# Reading mutations in a minibinder for a DUF3006 protein

The target was a DUF3006 domain-containing protein from Robinsoniella.

Target sequence: MFVIDRIEKKYAVCEMEDKTMINILIEKLPSGCKEGSCLELNENGEYIILEEETVQRKKRMEERFSRLFQK

Starting binder: NPNLTYKEAIELVKRKAKEVAKRTKTPRSFAEAMIPVVEDVLSGFPEDAAELVELLRMNSEVFYDMFMKNVAILEAQ

The structures here were predicted, and each binding outcome was computed from them rather than measured.

## The helical face and the Glu35 loop

Trial 1 combined L55R, S60H and D65Y. Binder Leu55 lay against target Arg64 and Phe65, Ser60 hydrogen-bonded to target Glu35, and Asp65 only grazed target Lys58. The set was predicted to diminish binding sharply. The variant could not be placed reliably. Putting a charge against an aromatic patch may have been costly, but no single mutation could be blamed.

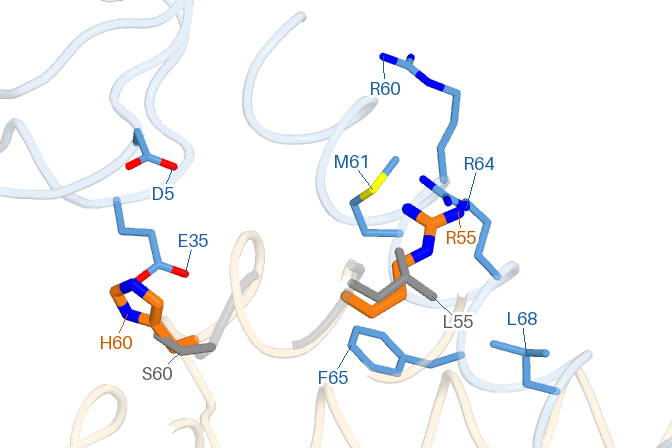
L55R and S60H laid onto the earlier pose (old side chains gray, new orange), with target residues including Glu35, Arg64 and Phe65 in blue. Here and below, any dashes link polar atoms that lie close in one sampled model; the discussion ignores those that don't recur across predictions.

Trial 2 made K14L in helix 1, where the binder's lysine rested on target Phe69. This was predicted to boost binding and was carried forward. Leu14 kept the contact, probably suiting the ring better than a charged side chain. Elsewhere, binder Arg28 gained a salt bridge to target Glu35, and binder Asn59 moved its hydrogen bond from target Arg57 to the Glu35 backbone.

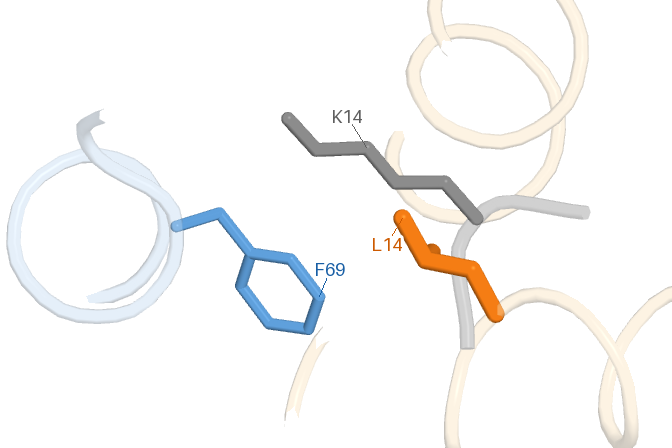
K14L beside target Phe69.

Trial 3 tested S60H alone, replacing a serine that held target Glu35 through backbone and side-chain hydrogen bonds. It was predicted to be neutral and was not kept. His60 retained the backbone bond and leaned on Glu35, perhaps offsetting the lost side-chain bond.

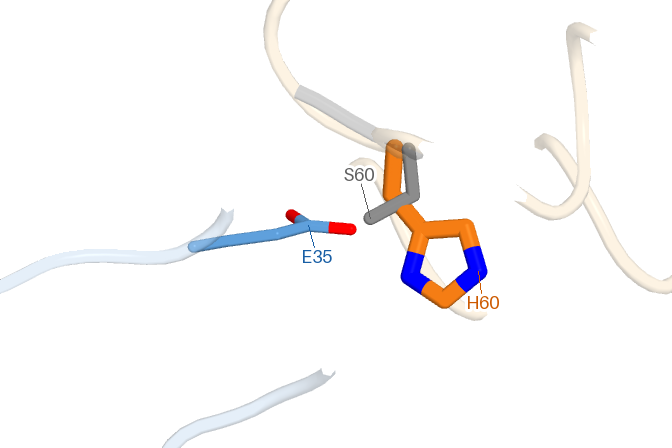
S60H beside target Glu35.

In trial 4, D65K reversed the charge of a helix 4 residue with no consistent target partner. By the model, the variant was about as likely to bind as the best design so far, which stayed. The lysine found no lasting partner either, presumably why its charge mattered little.

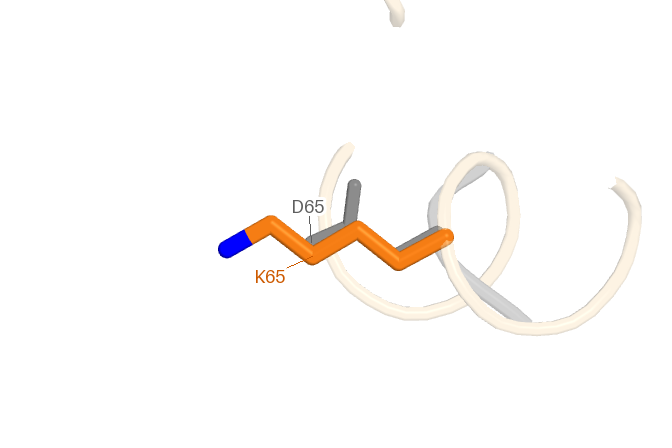
D65K, with no target residue near enough to draw.

## Around target Phe65, Leu68 and Phe69

Trial 5 brought together I10M, L52F and M66Q. Binder Ile10 touched target Phe69, Leu52 sat among target Phe65, Leu68 and Phe69, and Met66 met target Glu62 and Phe65. The combination was predicted to destabilize the complex. Met10 added target Leu68, Phe52 kept the same partners, and Gln66 lost target Glu62. Crowding by the larger ring was one possible cause, though the mutations were not separated.

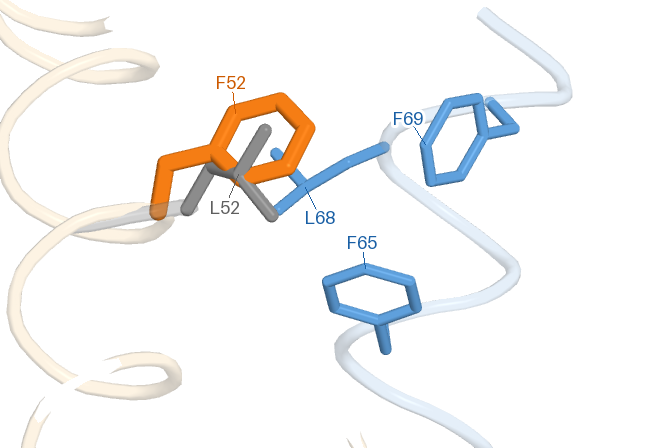
L52F among target Phe65, Leu68 and Phe69.

Trial 6 tried L55W in helix 3, where leucine contacted target Met61, Arg64 and Phe65. The model rated this variant far less likely to bind. No dependable pose emerged, suggesting that the site could not accommodate a bulky indole.

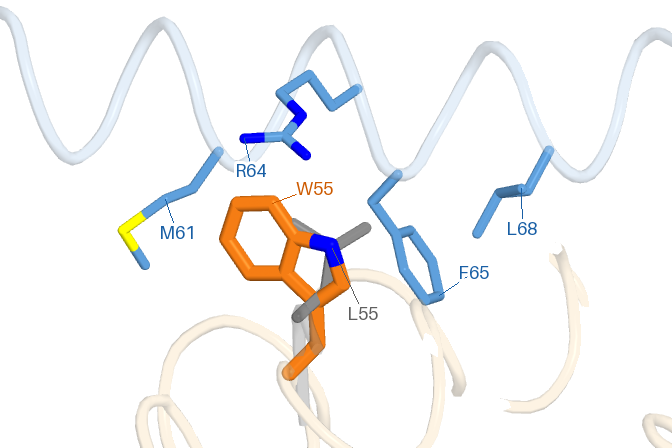
L55W with target Met61, Arg64, Phe65 and Leu68.

Trial 7 isolated M66Q, at the methionine lying against target Glu62 and Phe65. The prediction was neutral, and methionine stayed. Glutamine reached both partners, so a polar chain of similar length apparently sufficed here, and M66Q alone did not account for trial 5.

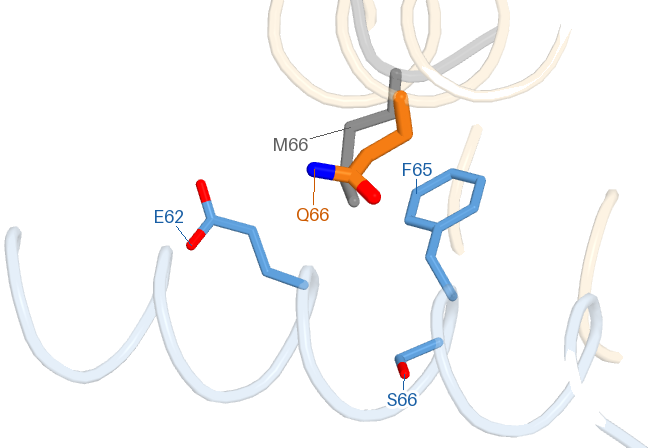
M66Q near target Glu62, Phe65 and Ser66.

Trial 8 introduced D48L in helix 3, where aspartate touched target Leu68. It was predicted to be strongly deleterious. Leu48 still touched Leu68, while binder Arg28 and Phe63 lost target Arg6 and Met61, respectively. These contacts did not readily explain so large an effect. The negative charge may have mattered, since Asp48 had paired with target Lys71 in the starting design.

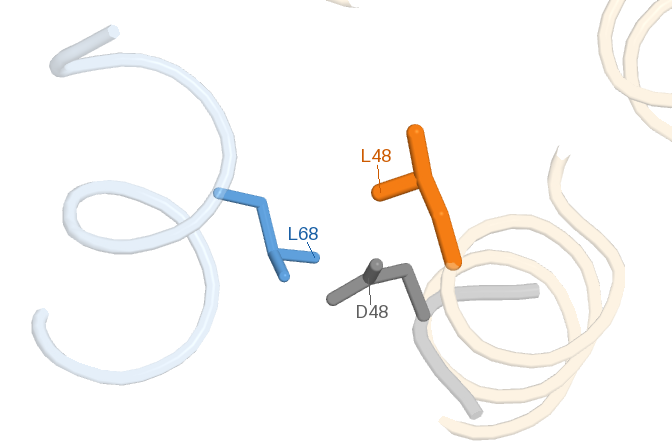
D48L beside target Leu68.

Trial 9 grouped I10L, E51L and L55I. Binder Ile10 met target Phe69, Glu51 formed a salt bridge with target Arg64 and touched Leu68, and Leu55 covered target Met61, Arg64 and Phe65. Predicted binding diminished greatly, and no reliable pose remained. Losing the salt bridge or placing a beta-branched residue in helix 3 could each have contributed.

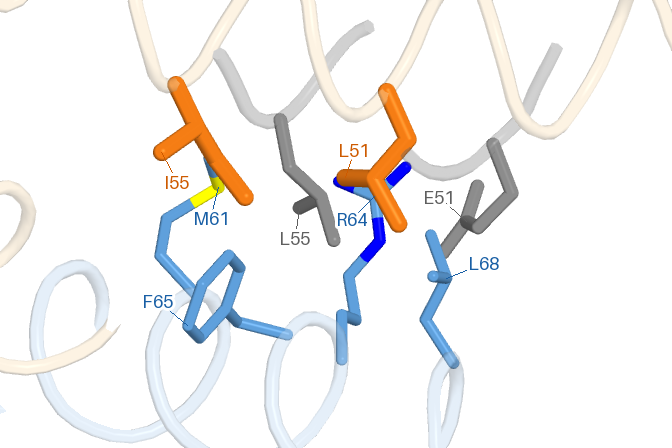
L55I and E51L with target Met61, Arg64, Phe65 and Leu68.

Trial 10 combined L52F, F63A and D65K. Binder Leu52 contacted target Phe65, Leu68 and Phe69, Phe63 touched target Met61 and Phe65, and Asp65 had no regular partner. The set was predicted to stabilize the complex greatly and became the best design so far. Phe52 kept the leucine's partners, Ala63 still touched target Phe65, and binder Lys65 formed a salt bridge with target Glu62. Since D65K alone was neutral and L52F had appeared in a losing set, the small alanine may have made room for the new ring, but no variant isolated that effect.

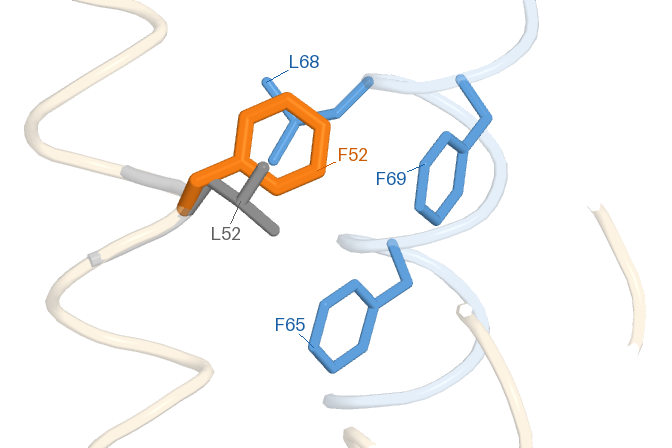
L52F against target Phe65, Leu68 and Phe69.

## The Glu35 loop and the Phe69 edge

Trial 11 made R28Y, N59R and E61H. Binder Arg28 lay on target Arg6, Asn59 hydrogen-bonded to the target's Glu35 backbone and touched Met61, and Glu61 brushed target Lys34 and Glu35. The variant was much less likely to bind, by the model. Tyr28 stayed on Arg6 and His61 bonded to Glu35, but Arg59, now against target Gly36 and Met61, lost its hydrogen bond, and binder Ser60 lost its side-chain bond. The loop may favor the original short polar residues.

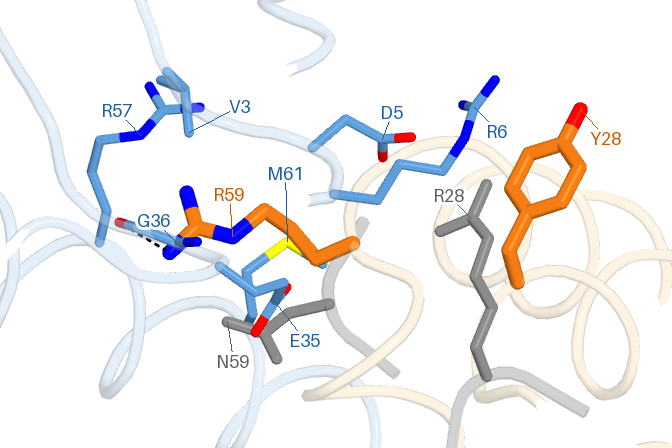
N59R and R28Y with target residues including Arg6, Glu35, Gly36 and Met61.

In trial 12, N70Y replaced a helix 4 asparagine resting on target Phe69. It was predicted to destabilize the complex severely. The binder no longer had a trustworthy placement, perhaps because tyrosine was too large for this edge.

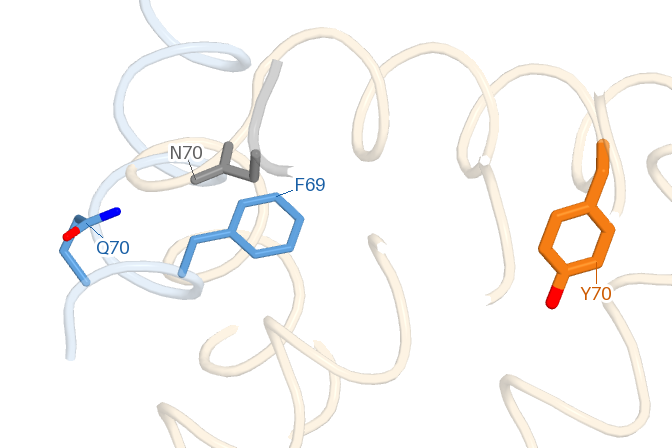
N70Y laid onto the earlier pose, near target Phe69 and Gln70.

Trial 13 joined L14F, D48L and S60H. Binder Leu14 touched target Phe69, Asp48 met target Leu68 and now formed a salt bridge with Lys71, and Ser60 bonded to target Glu35. Together they were predicted to be highly deleterious. Phe14 stayed on Phe69 and His60 kept the backbone bond, but Leu48 lost Lys71. Given trials 3 and 8, D48L was the likeliest cause, although L14F was never tested alone.

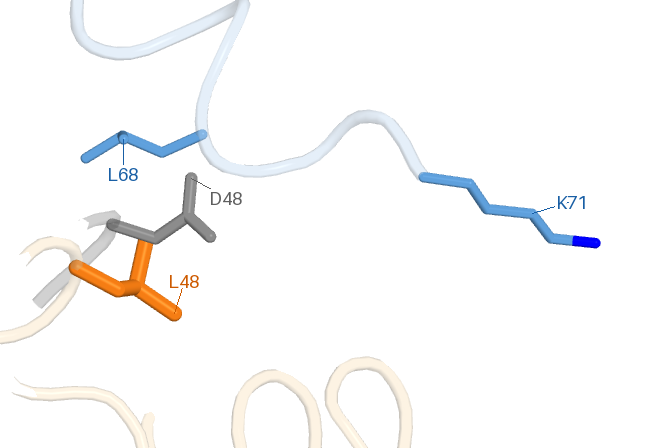
D48L with target Leu68 and Lys71.

## The hydrophobic patch and its polar rim

Trial 14 tested F52M, where the binder's ring nestled among target Phe65, Leu68 and Phe69. Predicted binding hardly changed, and phenylalanine was retained. Met52 lost Phe65, while binder Ile10 regained target Phe69, possibly in compensation.

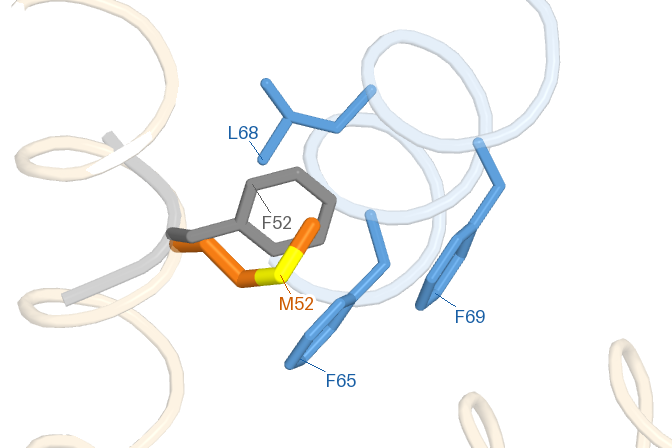
F52M among target Phe65, Leu68 and Phe69.

Trial 15 made E51D, shortening the glutamate that paired with target Arg64 and touched Leu68. It was predicted to be neutral and was not adopted. Asp51 kept Leu68 but lost the salt bridge, which therefore seemed dispensable, perhaps because binder Glu54 also paired with Arg64.

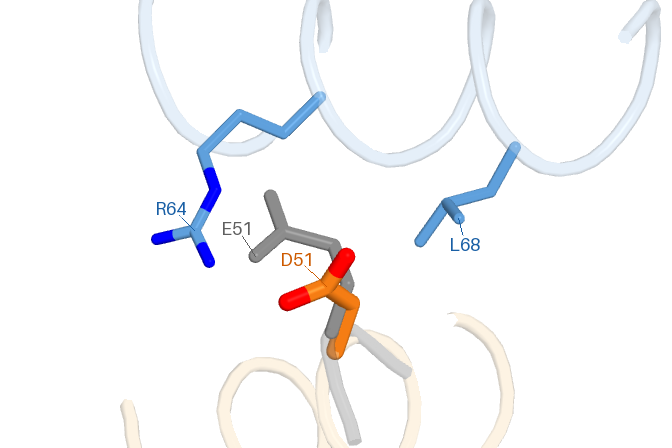
E51D near target Arg64 and Leu68.

Trial 16 combined F45H, M66Q and N70Q. Binder Phe45, in a loop, had no persistent target contact, Met66 lay on target Glu62 and Phe65, and Asn70 met target Phe69. The set was predicted to diminish binding substantially. The pose shifted, and none of the new residues held a steady contact. M66Q had been tolerated in an earlier background, so the other mutations or the combination may have unseated helix 4.

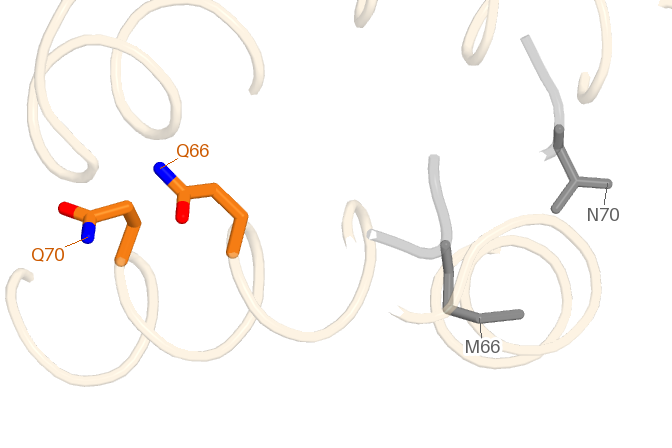
M66Q and N70Q, with the old binder laid onto the new pose and no target residue near enough to draw.

In trial 17, Y6F removed the hydroxyl from a tyrosine that hydrogen-bonded to the target's Leu68 backbone and lay against Lys71. The model found binding about equally likely, and tyrosine stayed. Phe6 kept only the Lys71 contact, suggesting the hydrogen bond added little.

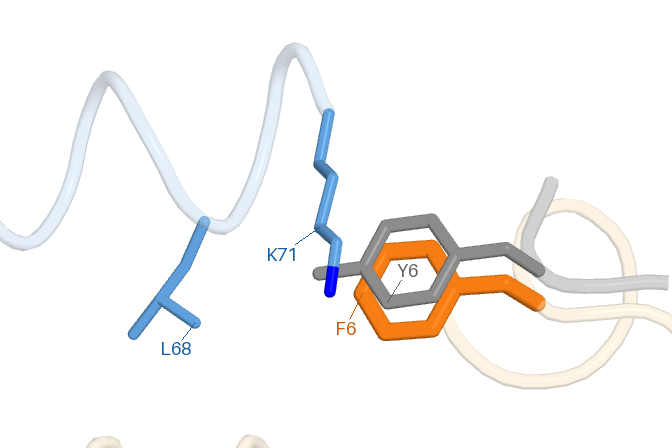
Y6F beside target Leu68 and Lys71.

Trial 18 made E51K, L55P and N59S. Binder Glu51 paired with target Arg64, Leu55 covered target Met61, Arg64 and Phe65, and Asn59 bonded to the target's Glu35 backbone. A large destabilization of the complex was predicted. Lys51 lost the salt bridge, Pro55 kept the leucine's partners, and Ser59 bonded to target Glu35 and Arg57. Proline may have strained helix 3, and lysine may have repelled Arg64, though neither was tested alone.

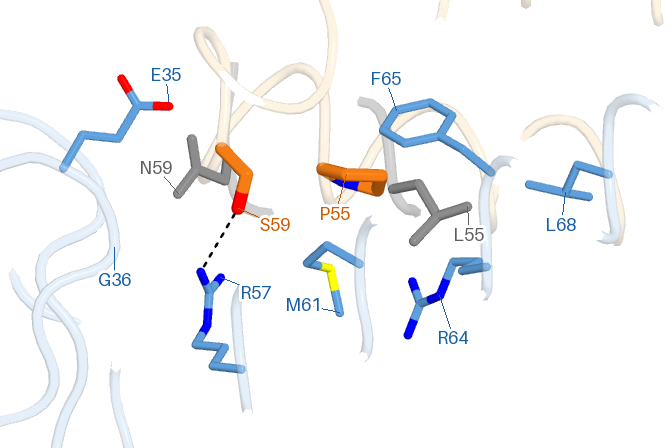
N59S and L55P with target residues including Glu35, Arg57, Met61 and Phe65.

## The whole interface

The best design overall came from trial 10 and carried K14L, L52F, F63A and D65K. By the model, it was far more likely to bind than the start, and its interface was confidently predicted.

Final binder: NPNLTYKEAIELVLRKAKEVAKRTKTPRSFAEAMIPVVEDVLSGFPEDAAEFVELLRMNSEVAYKMFMKNVAILEAQ

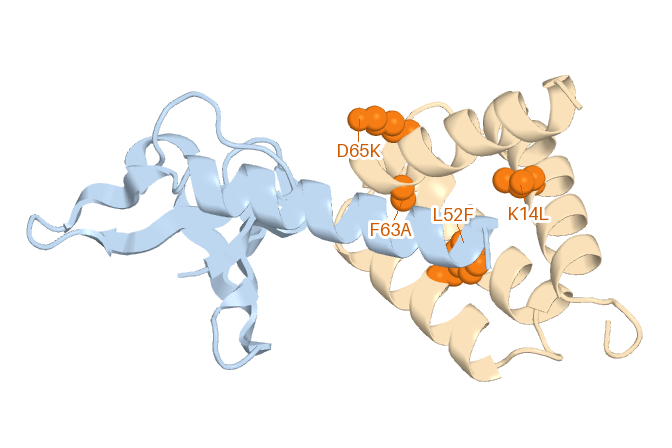
The final complex, with the target pale blue, the binder pale orange and side chains that differ from the start as orange spheres.

The predictions favored hydrophobic cover for target Met61, Phe65, Leu68 and Phe69. On the binder, that meant leucine at 14 and 55, with phenylalanine or methionine at 52 alongside a small Ala63. Around this core, they favored binder Asp48 near target Lys71, and binder Asn59 and the backbone of residue 60 bonding to target Glu35. Binder Lys65 paired with target Glu62, but only as part of a combination.

The models tolerated Y6F, E51D, S60H and M66Q individually. They argued against large aromatics at binder positions 55 and 70 and against trading Asp48 for leucine. Every variant that replaced Leu55, alone or with other mutations, was predicted to bind far worse.